# Shaping an antibody Fv against a PadR family regulator

The starting design is an antibody Fv that sits across strands, loops and nearby helix residues of a bacterial PadR family transcription regulator. Every structure and binding outcome here comes from computational prediction, not measurement.

Target sequence: MDTKNDKWHTQLRKGTFELAILLLLKNDAMYGYQITKKLQEDSSFPIADGSIYPILRRMSANGWIGSFKEEHEGRSRKYYYLTDAGKEISEDRWNEFLTVYSFLNNLQAGGE

Starting design: VH: EVTLKESGPALVKPTQTLTLTCTFSGFSLSSPSVIVGWIRQPPGKALEWLANILGLIRKYYNPSLKNRLTISKDTSKNQVVLTMTNMDPVDTATYYCARLLLGYIAVWGQGTMVTVSS VL: DIQMTQSPSSLSASVGDRVTITCLASEDIDNQLAWYQQKPGKAPKLLIYAASTLQSGVPSRFSGSGSGTDYTLTISSLQPEDFATYYCQQYVTMIHTFGGGTKVEIK

This is the structural model for those sequences.
């Protein structure tokens, strides 16, 4: 089966892109291109240039991330950082992810 | 609820270093998302922003004072510390610590008056 | 850094008056603007954030408006407890700046 014609990869990542971004912001603020580049370094989260910004806009509207402008290499860039609400949702979603993983892992192992 | 309390000397001599401590209650500073700021107000004058710390690493200072200011977090004591060197009588002010949400000041401390005189 | 020019520096008004205070930023601050109220001998108190969002517990006679570089705080019907000094503050960057303040005095 040619997995590149299957929406499986897109659907699997759709619910986890936000979690990946929350985890990247765990230790420091990052600007959008920096986040995109970090995700692109790992083939597990292939993302097209510029497609992160709708996700960031949604996360900001939910109050999970804040932002500020700061100059970097002569350019004004928008940096994003984790809020307290974002930290809480990151922990909740990580735990939910582990619950789903454990259920699937039990099925895969045969449930003996 | 979140509360903040400033502590430090009420009187400082010119050229001395001022150290102010902000102690938080009802809220943990160990979160990397927390923003804490310092603001001062000379008697009868406007508010002047001094410094912000975002998480543990990102520190921001008023450009006109940046060589005199140091901000840090002590997460084990749930405290933020501001140090200001080479105090001068013009630095006489009430000093406030603050907890920021999304960049704006959501909670102000009660303030501590610092007088700089011989 | 971003300069904030607040006007007027003081005004006299009577109870029941409509009061407007303006804040001009030296560049676009994208509605990242807060308003604070300060009474003598007390710490400031947040009134409005994001240019127009009223903080919980603040009376509805307070409102904020504006965009870009021009922002306004309005008190629709001044009350005795509203005689205070008001400050705007930009937070579009982590290098914050306050306006010079507006003292609202009883006429």
């Amino acid at each position: 089966m040619d997995t590149k014609n299957d929406k499986w990869h897109t659907q699997l990542r759709k619910g986890t892109f936000e979690l990946a971004i929350l985890l990247l912001l765990k230790n420091d603020a990052m600007y959008g291109y920096q986040i995109t580049k970090k995700l692109q370094e790992d083939s597990s989260f292939p993302i097209a240039d510029g497609s992160i910004y709708p996700i960031l806009r949604r996360m900001s509207a939910n109050g999970w991330i804040g932002s500020f402008k700061e100059e970097h290499e002569g350019r004004s860039r928008k940096y994003y950082y984790l809020t307290d609400a974002g930290k809480e949702i990151s922990e909740d979603r990580w735990n939910e992810f582990l619950t789903v993983y454990s259920f699937l892992n039990n099925l895969q192992a045969g449930g003996e | 609820e979140v509360t903040l309390k400033e502590s430090g000397p009420a009187l400082v001599k010119p050229t001395q270093t001022l150290t102010l401590t902000c102690t938080f209650s009802g809220f943990s500073l160990s979160s990397p998302s927390v923003i804490v700021g310092w603001i001062r107000q000379p008697p009868g004058k406007a508010l002047e922003w001094l410094a912000n710390i975002l998480g543990l690493i990102r520190k921001y200072y008023n450009p006109s004072l940046k060589n005199r200011l140091t901000i840090s977090k002590d997460t084990s004591k749930n405290q933020v510390v501001l140090t200001m060197t080479n105090m001068d009588p013009v630095d006489t002010a009430t000093y406030y610590c603050a907890r920021l949400l999304l960049g704006y000041i959501a909670v102000w401390g009660q303030g501590t008056m610092v007088t700089v005189s011989s | 850094d971003i300069q904030m020019t607040q006007s007027p520096s003081s005004l006299s008004a009577s109870v029941g008056d409509r009061v407007t205070i303006t804040c001009l930023a030296s560049e676009d601050i994208d509605n990242q603007l807060a308003w604070y109220q300060q009474k003598p001998g007390k710490a400031p108190k947040l009134l409005i954030y994001a240019a127009s969002t009223l903080q919980s517990g603040v009376p509805s006679r307070f409102s904020g408006s504006g965009s870009g570089t021009d922002y306004t705080l309005t008190i629709s019907s001044l009350q005795p407890e509203d005689f205070a000094t008001y400050y705007c503050q930009q937070y579009v960057t982590m290098i914050h700046t306050f306006g010079g303040g507006t003292k609202v005095e009883i006429k």

Numbering runs sequentially along each chain, without an antibody numbering scheme. Heavy-chain I35 and L54 and light-chain M94 cover the target's aromatic pair, F68 and Y81. Heavy-chain R58 forms salt bridges with target D28 and E70, while heavy-chain S33 and R99 hold target D84. Light-chain V92 pairs its backbone with that of target K69.

Each variant is built on, and compared with, the best design so far: the incumbent.

## The heavy-chain loops and their light-chain neighbors

Q: What comes of heavy-chain S to I at position 33, with light-chain V to W at position 92?

A: Predicted binding is far weaker. No reliable pose emerges, so the new contacts are unknown. Isoleucine lacks the hydroxyl that serine offers target D84, and tryptophan may crowd target K69; either could be responsible.

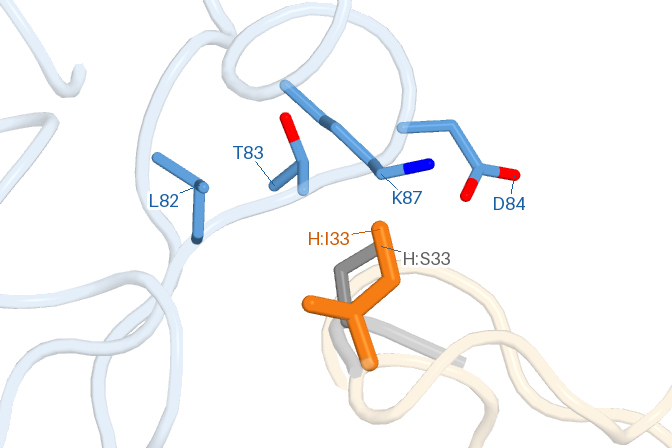
Heavy-chain S to I at position 33 near target T83 and D84, with the old side chain gray, the new one orange and target residues blue. Only one of the repeated predictions is pictured each time, with dashes for its possible hydrogen bonds; some don't hold up in repeat predictions, and the text doesn't count them.

Q: How about heavy-chain V to T at position 34, L to M at position 54 and L to V at position 102?

A: This variant comes out behind in the prediction. Methionine rests on target F68 and Y81 as leucine does, and the other mutated positions make little contact. Heavy-chain R58 stops packing against target A29, though light-chain Q32 gains a hydrogen bond to the target's S67 backbone. No clear cause stands out.

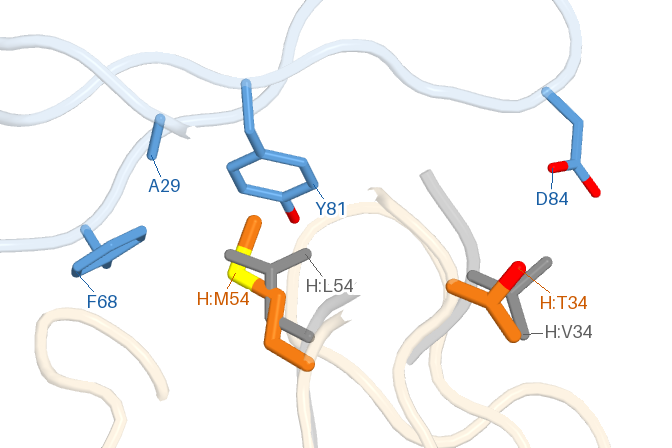
Heavy-chain L to M at position 54 and V to T at position 34, with target F68, Y81 and D84.

Q: What follows from heavy-chain S to T at position 33, plus light-chain Q to N at position 32 and V to I at position 92?

A: The prediction is about level, and the incumbent stays. Threonine keeps a hydrogen bond to target D84, isoleucine preserves the backbone pairing with target K69, and position 32 remains disengaged. Similar chemistry appears to do similar work.

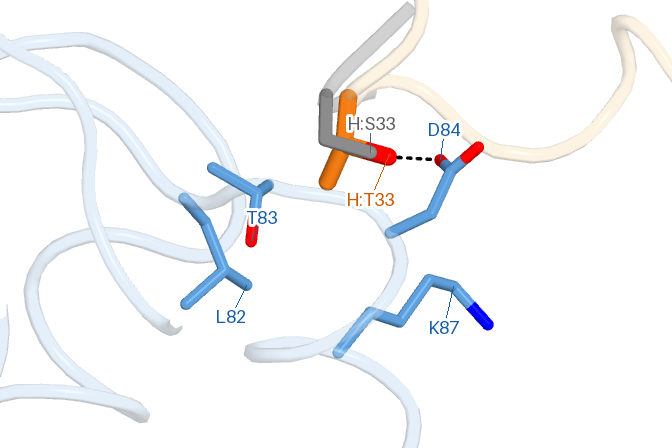
Heavy-chain S to T at position 33 beside target L82, T83, D84 and K87.

Q: And heavy-chain S to K at position 33 with R to H at position 58?

A: The pair is predicted to diminish binding sharply, and its placement is uncertain. Histidine is shorter than arginine and mostly neutral, so it probably cannot bridge target D28 and E70. Losing the serine may also matter.

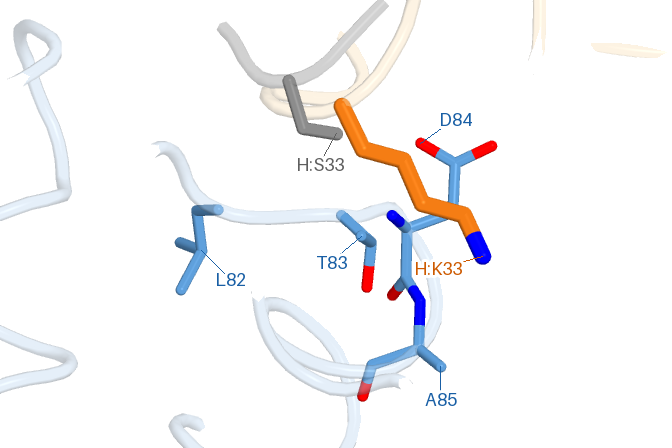
Heavy-chain S to K at position 33, overlaid on the earlier pose near target T83 and D84.

Q: What about heavy-chain S to Y at position 33, I to N at position 57 and G to Y at position 103?

A: The result is far inferior by the score, with no dependable pose. Large rings replace small residues beside target D84 and Y81, making crowding a plausible cause.

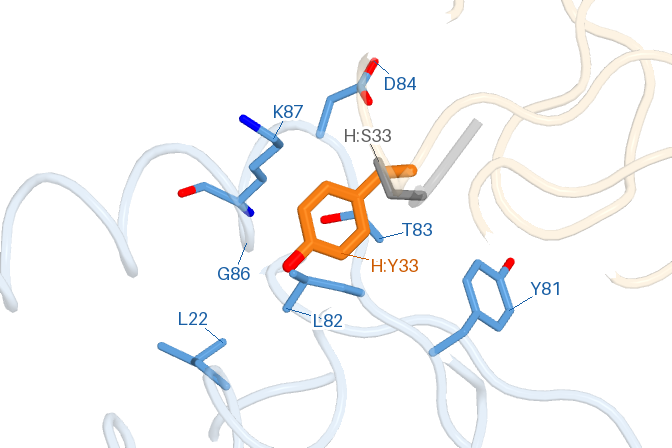
Heavy-chain S to Y at position 33, overlaid on the earlier pose near target Y81, D84 and K87.

## The light chain, CDR-H2 and CDR-H3

Q: What do light-chain Q to D at position 32 and T to S at position 53 do?

A: Predicted binding hardly moves, and neither mutation is kept. Neither position engages the target consistently, before or after.

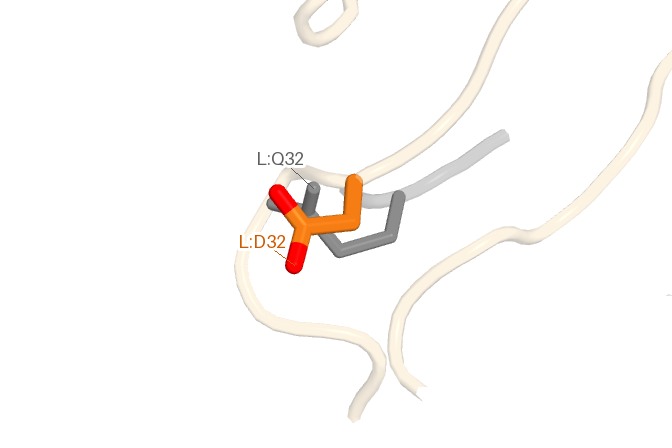
Light-chain Q to D at position 32, with no target residue near enough to draw.

Q: How does heavy-chain L to I at position 54 fare alongside L to Q at position 102?

A: It comes out far behind in the prediction and cannot be placed with confidence. Isoleucine branches closer to the backbone, which might spoil the fit on target F68 and Y81. Glutamine might also fit poorly where L102 grazes target T83.

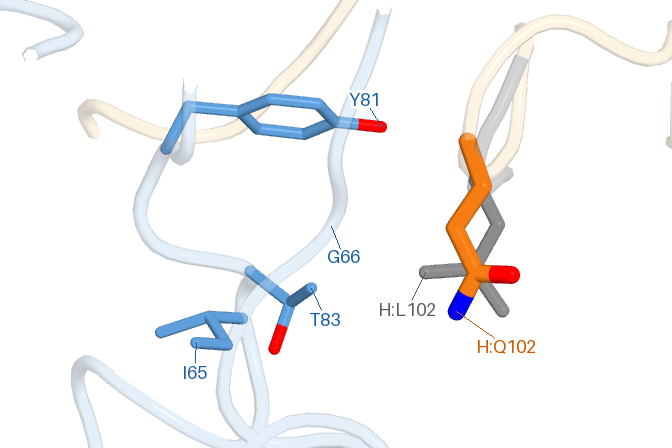
Heavy-chain L to Q at position 102, overlaid on the earlier pose near target I65, G66, Y81 and T83.

Q: What happens with heavy-chain L to P at position 100 and L to N at position 102, plus light-chain V to D at position 92?

A: Predicted binding is stronger, and this variant becomes the incumbent. Light-chain D92 keeps valine's backbone pairing with target K69 and adds a salt bridge to it. Heavy-chain N102 settles against target T83, which leucine only brushes. Proline makes no lasting contact but may stiffen the loop.

Elsewhere, light-chain D30 forms a salt bridge with target K78, and the backbones of heavy-chain G103 and light-chain D28 bond to target Y81 and K69, respectively. Heavy-chain P32 leaves target K26, and S33 loses its packing on target T83 and a hydrogen bond to D84. Charge matching plausibly helps, but the mutations share the credit.

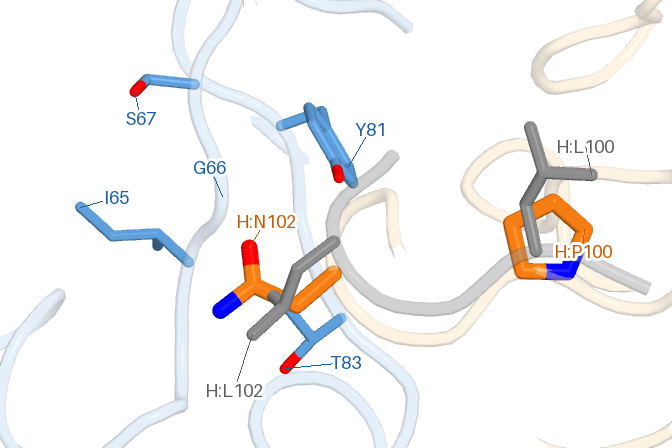
Heavy-chain L to N at position 102 and L to P at position 100, with target G66, Y81 and T83.

Q: Where do heavy-chain R to I at position 58 and N to L at position 102 lead?

A: Predicted binding is much weaker, and no trustworthy pose remains. Isoleucine cannot reproduce arginine's salt bridges to target D28 and E70, while leucine removes the polar group beside target T83. Both replacements tried for R58 accompany large setbacks, although neither is tested alone.

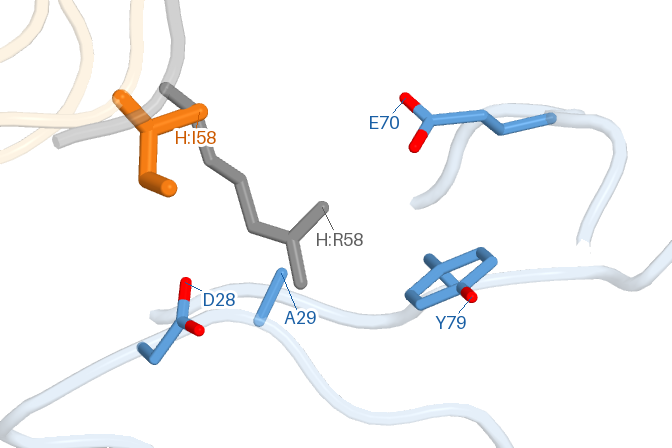
Heavy-chain R to I at position 58, overlaid on the earlier pose among target D28, A29, E70 and Y79.

## The CDR1 loops and their surroundings

Q: What is the effect of heavy-chain P to G at position 32 and L to A at position 101?

A: Together they are predicted to boost binding, and both join the incumbent. Proline leans on target N27, whereas glycine only skims K26 and N27; alanine, like leucine, makes faint contact. However, heavy-chain S33 now pairs its backbone with target K26, and light-chain T93 rests on target K69. Flexibility and reduced bulk may let the loops settle.

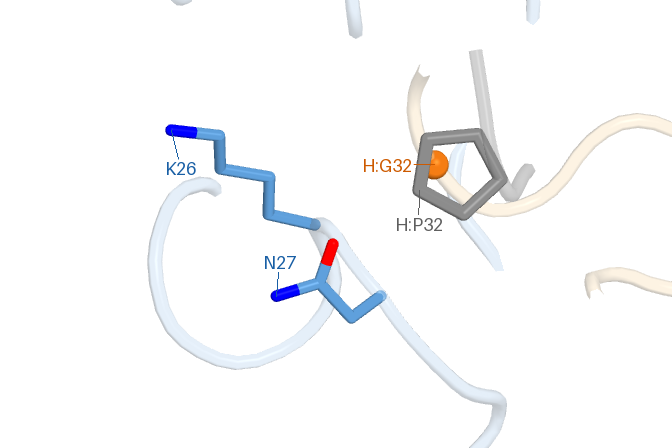
Heavy-chain P to G at position 32 beside target K26 and N27.

Q: What about heavy-chain S to I at position 33 and I to R at position 57, with light-chain T to N at position 53?

A: The variant roughly ties by the score and is set aside. Position 33 trades hydrogen bonds to the target's L25 and K26 backbone for packing against D28 and L82, perhaps an even exchange. The other new residues find no steady partner, and light-chain T93 leaves target K69.

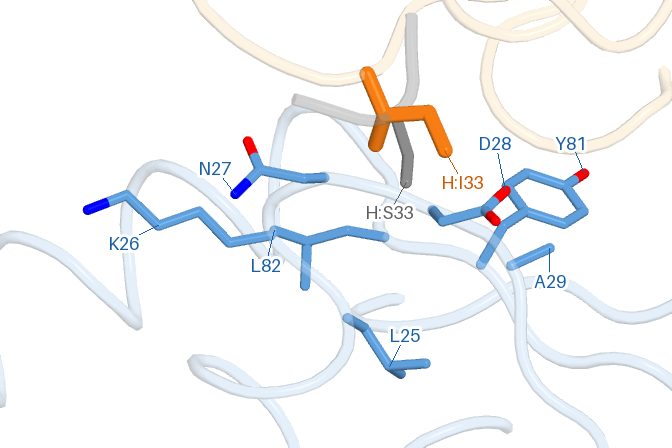
Heavy-chain S to I at position 33 among target L25, K26, D28 and L82.

Q: And just heavy-chain S to I at position 33 with light-chain T to N at position 53?

A: Predicted binding is essentially unchanged, so the incumbent holds. Isoleucine again meets target D28 and L82, this time keeping the backbone pairing with K26 and bonding through its backbone to K87. Light-chain T93 again slips off target K69, possibly offsetting any gain.

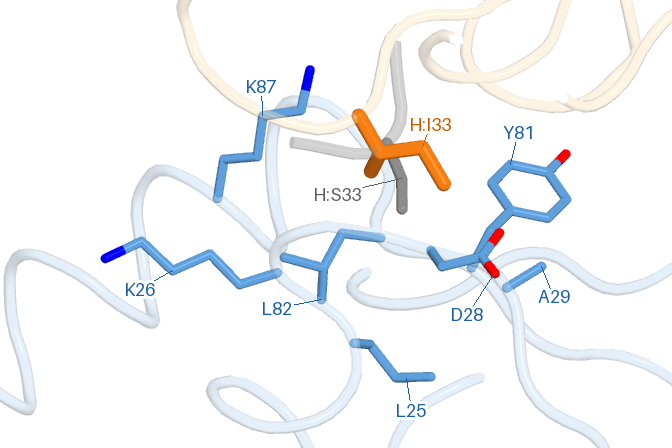
Heavy-chain S to I at position 33 with target K26, D28, L82 and K87.

Q: How do heavy-chain I to L at position 35 and G to Y at position 103 fare with light-chain D to R at position 30?

A: They fall far behind in the prediction. Target Y81 loses both the packing from position 35 and the backbone hydrogen bond from position 103. The arginine bonds to target S67 but puts positive charge beside K78, where aspartate makes a salt bridge. Light-chain Q32 also loses a bond to the target's S67 backbone. Any of these losses could contribute.

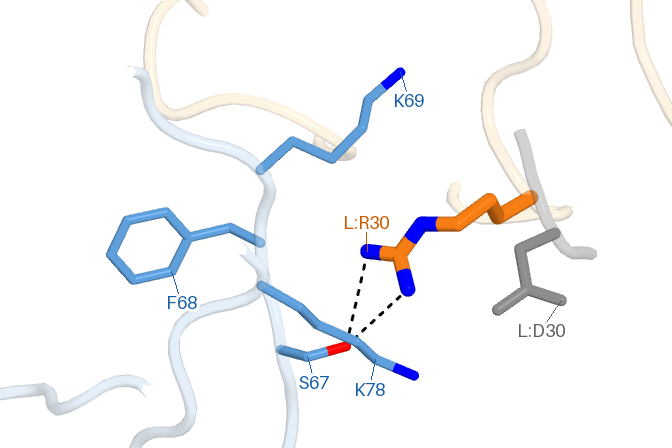
Light-chain D to R at position 30 near target S67, K69 and K78.

Q: What results from heavy-chain S to I at position 33, V to T at position 34 and I to R at position 57?

A: This variant comes out ahead in the prediction and takes over as incumbent. In place of serine's hydrogen bonds, isoleucine lies along target K26, N27 and D28, and its backbone bonds to K87. Threonine grazes target K87, and the new arginine has no regular contact. Heavy-chain N102 gains a bond to the target's D84 backbone, although heavy-chain R99 now approaches the similarly charged target K87.

The same isoleucine and arginine only tie when combined with light-chain N53. That hints that T34 helps seat the loop, but no variant isolates it.

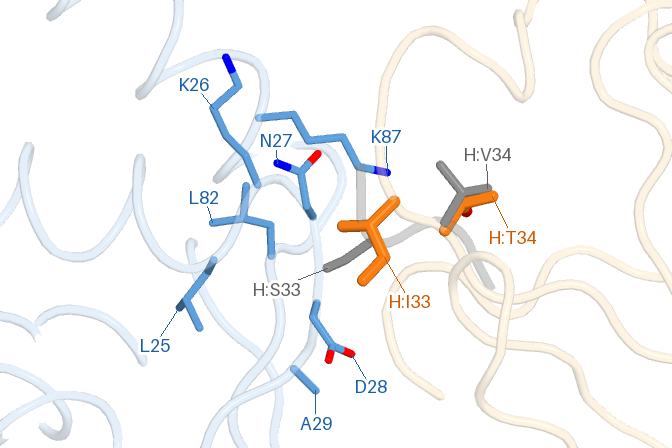
Heavy-chain S to I at position 33 and V to T at position 34, with target K26, N27, D28 and K87.

Q: What comes of heavy-chain F to E at position 27 and A to W at position 101, with light-chain T to D at position 93?

A: The combination is far inferior by the score. Glutamate brings negative charge near target D84, tryptophan scarcely engages the target, and aspartate retains threonine's contact with target K69. Heavy-chain T34 gains contacts with target Y81, L82 and D84, but heavy-chain I33 loses target K26, D28 and K87. Repulsion and bulk may be displacing the loop.

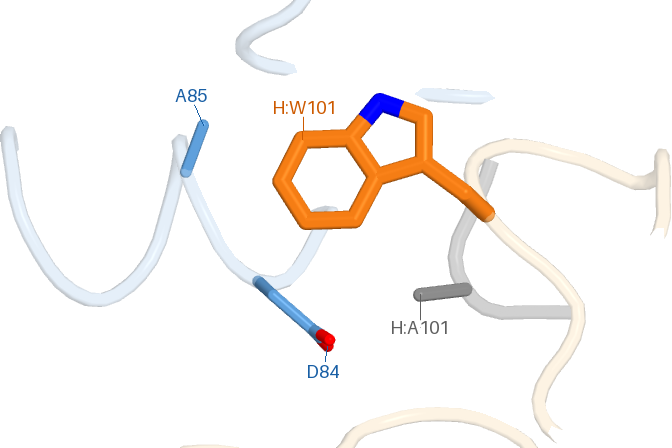
Heavy-chain A to W at position 101 near target D84 and A85, with the old binder overlaid on the new pose.

## The whole interface

The best design carries heavy-chain G32, I33, T34, R57, P100, A101 and N102, plus light-chain D92. Its predicted binding is far stronger than the starting design's, and its interface is modelled with confidence.

Final design: VH: EVTLKESGPALVKPTQTLTLTCTFSGFSLSSGITIVGWIRQPPGKALEWLANILGLRRKYYNPSLKNRLTISKDTSKNQVVLTMTNMDPVDTATYYCARPANGYIAVWGQGTMVTVSS VL: DIQMTQSPSSLSASVGDRVTITCLASEDIDNQLAWYQQKPGKAPKLLIYAASTLQSGVPSRFSGSGSGTDYTLTISSLQPEDFATYYCQQYDTMIHTFGGGTKVEIK

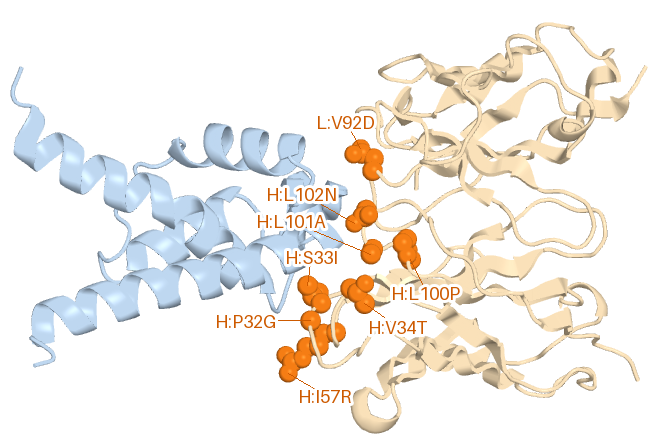
The final complex, with the target pale blue, the binder pale orange and side chains that differ from the start as orange spheres.

The predictions favor matched charges around a hydrophobic center. Heavy-chain I35 and L54 and light-chain M94 supply nonpolar cover for target F68 and Y81. Arginines suit the target's acids, with heavy-chain R58 facing D28 and E70, and heavy-chain R99 facing D84. Acids suit its lysines, with light-chain E27 and D92 facing K69, and light-chain D30 facing K78.

They also favor small residues at heavy-chain positions 32, 101 and 103 and asparagine at 102, apparently leaving room for backbone hydrogen bonds. Isoleucine at heavy-chain position 33 fits in some combinations, so its neighbors likely matter. Since mutations always arrive in groups, the cautions are inferences: avoid removing heavy-chain R58, reshaping the side chains on the aromatic pair, adding large rings to CDR-H3, or placing like charges beside target K78 and D84.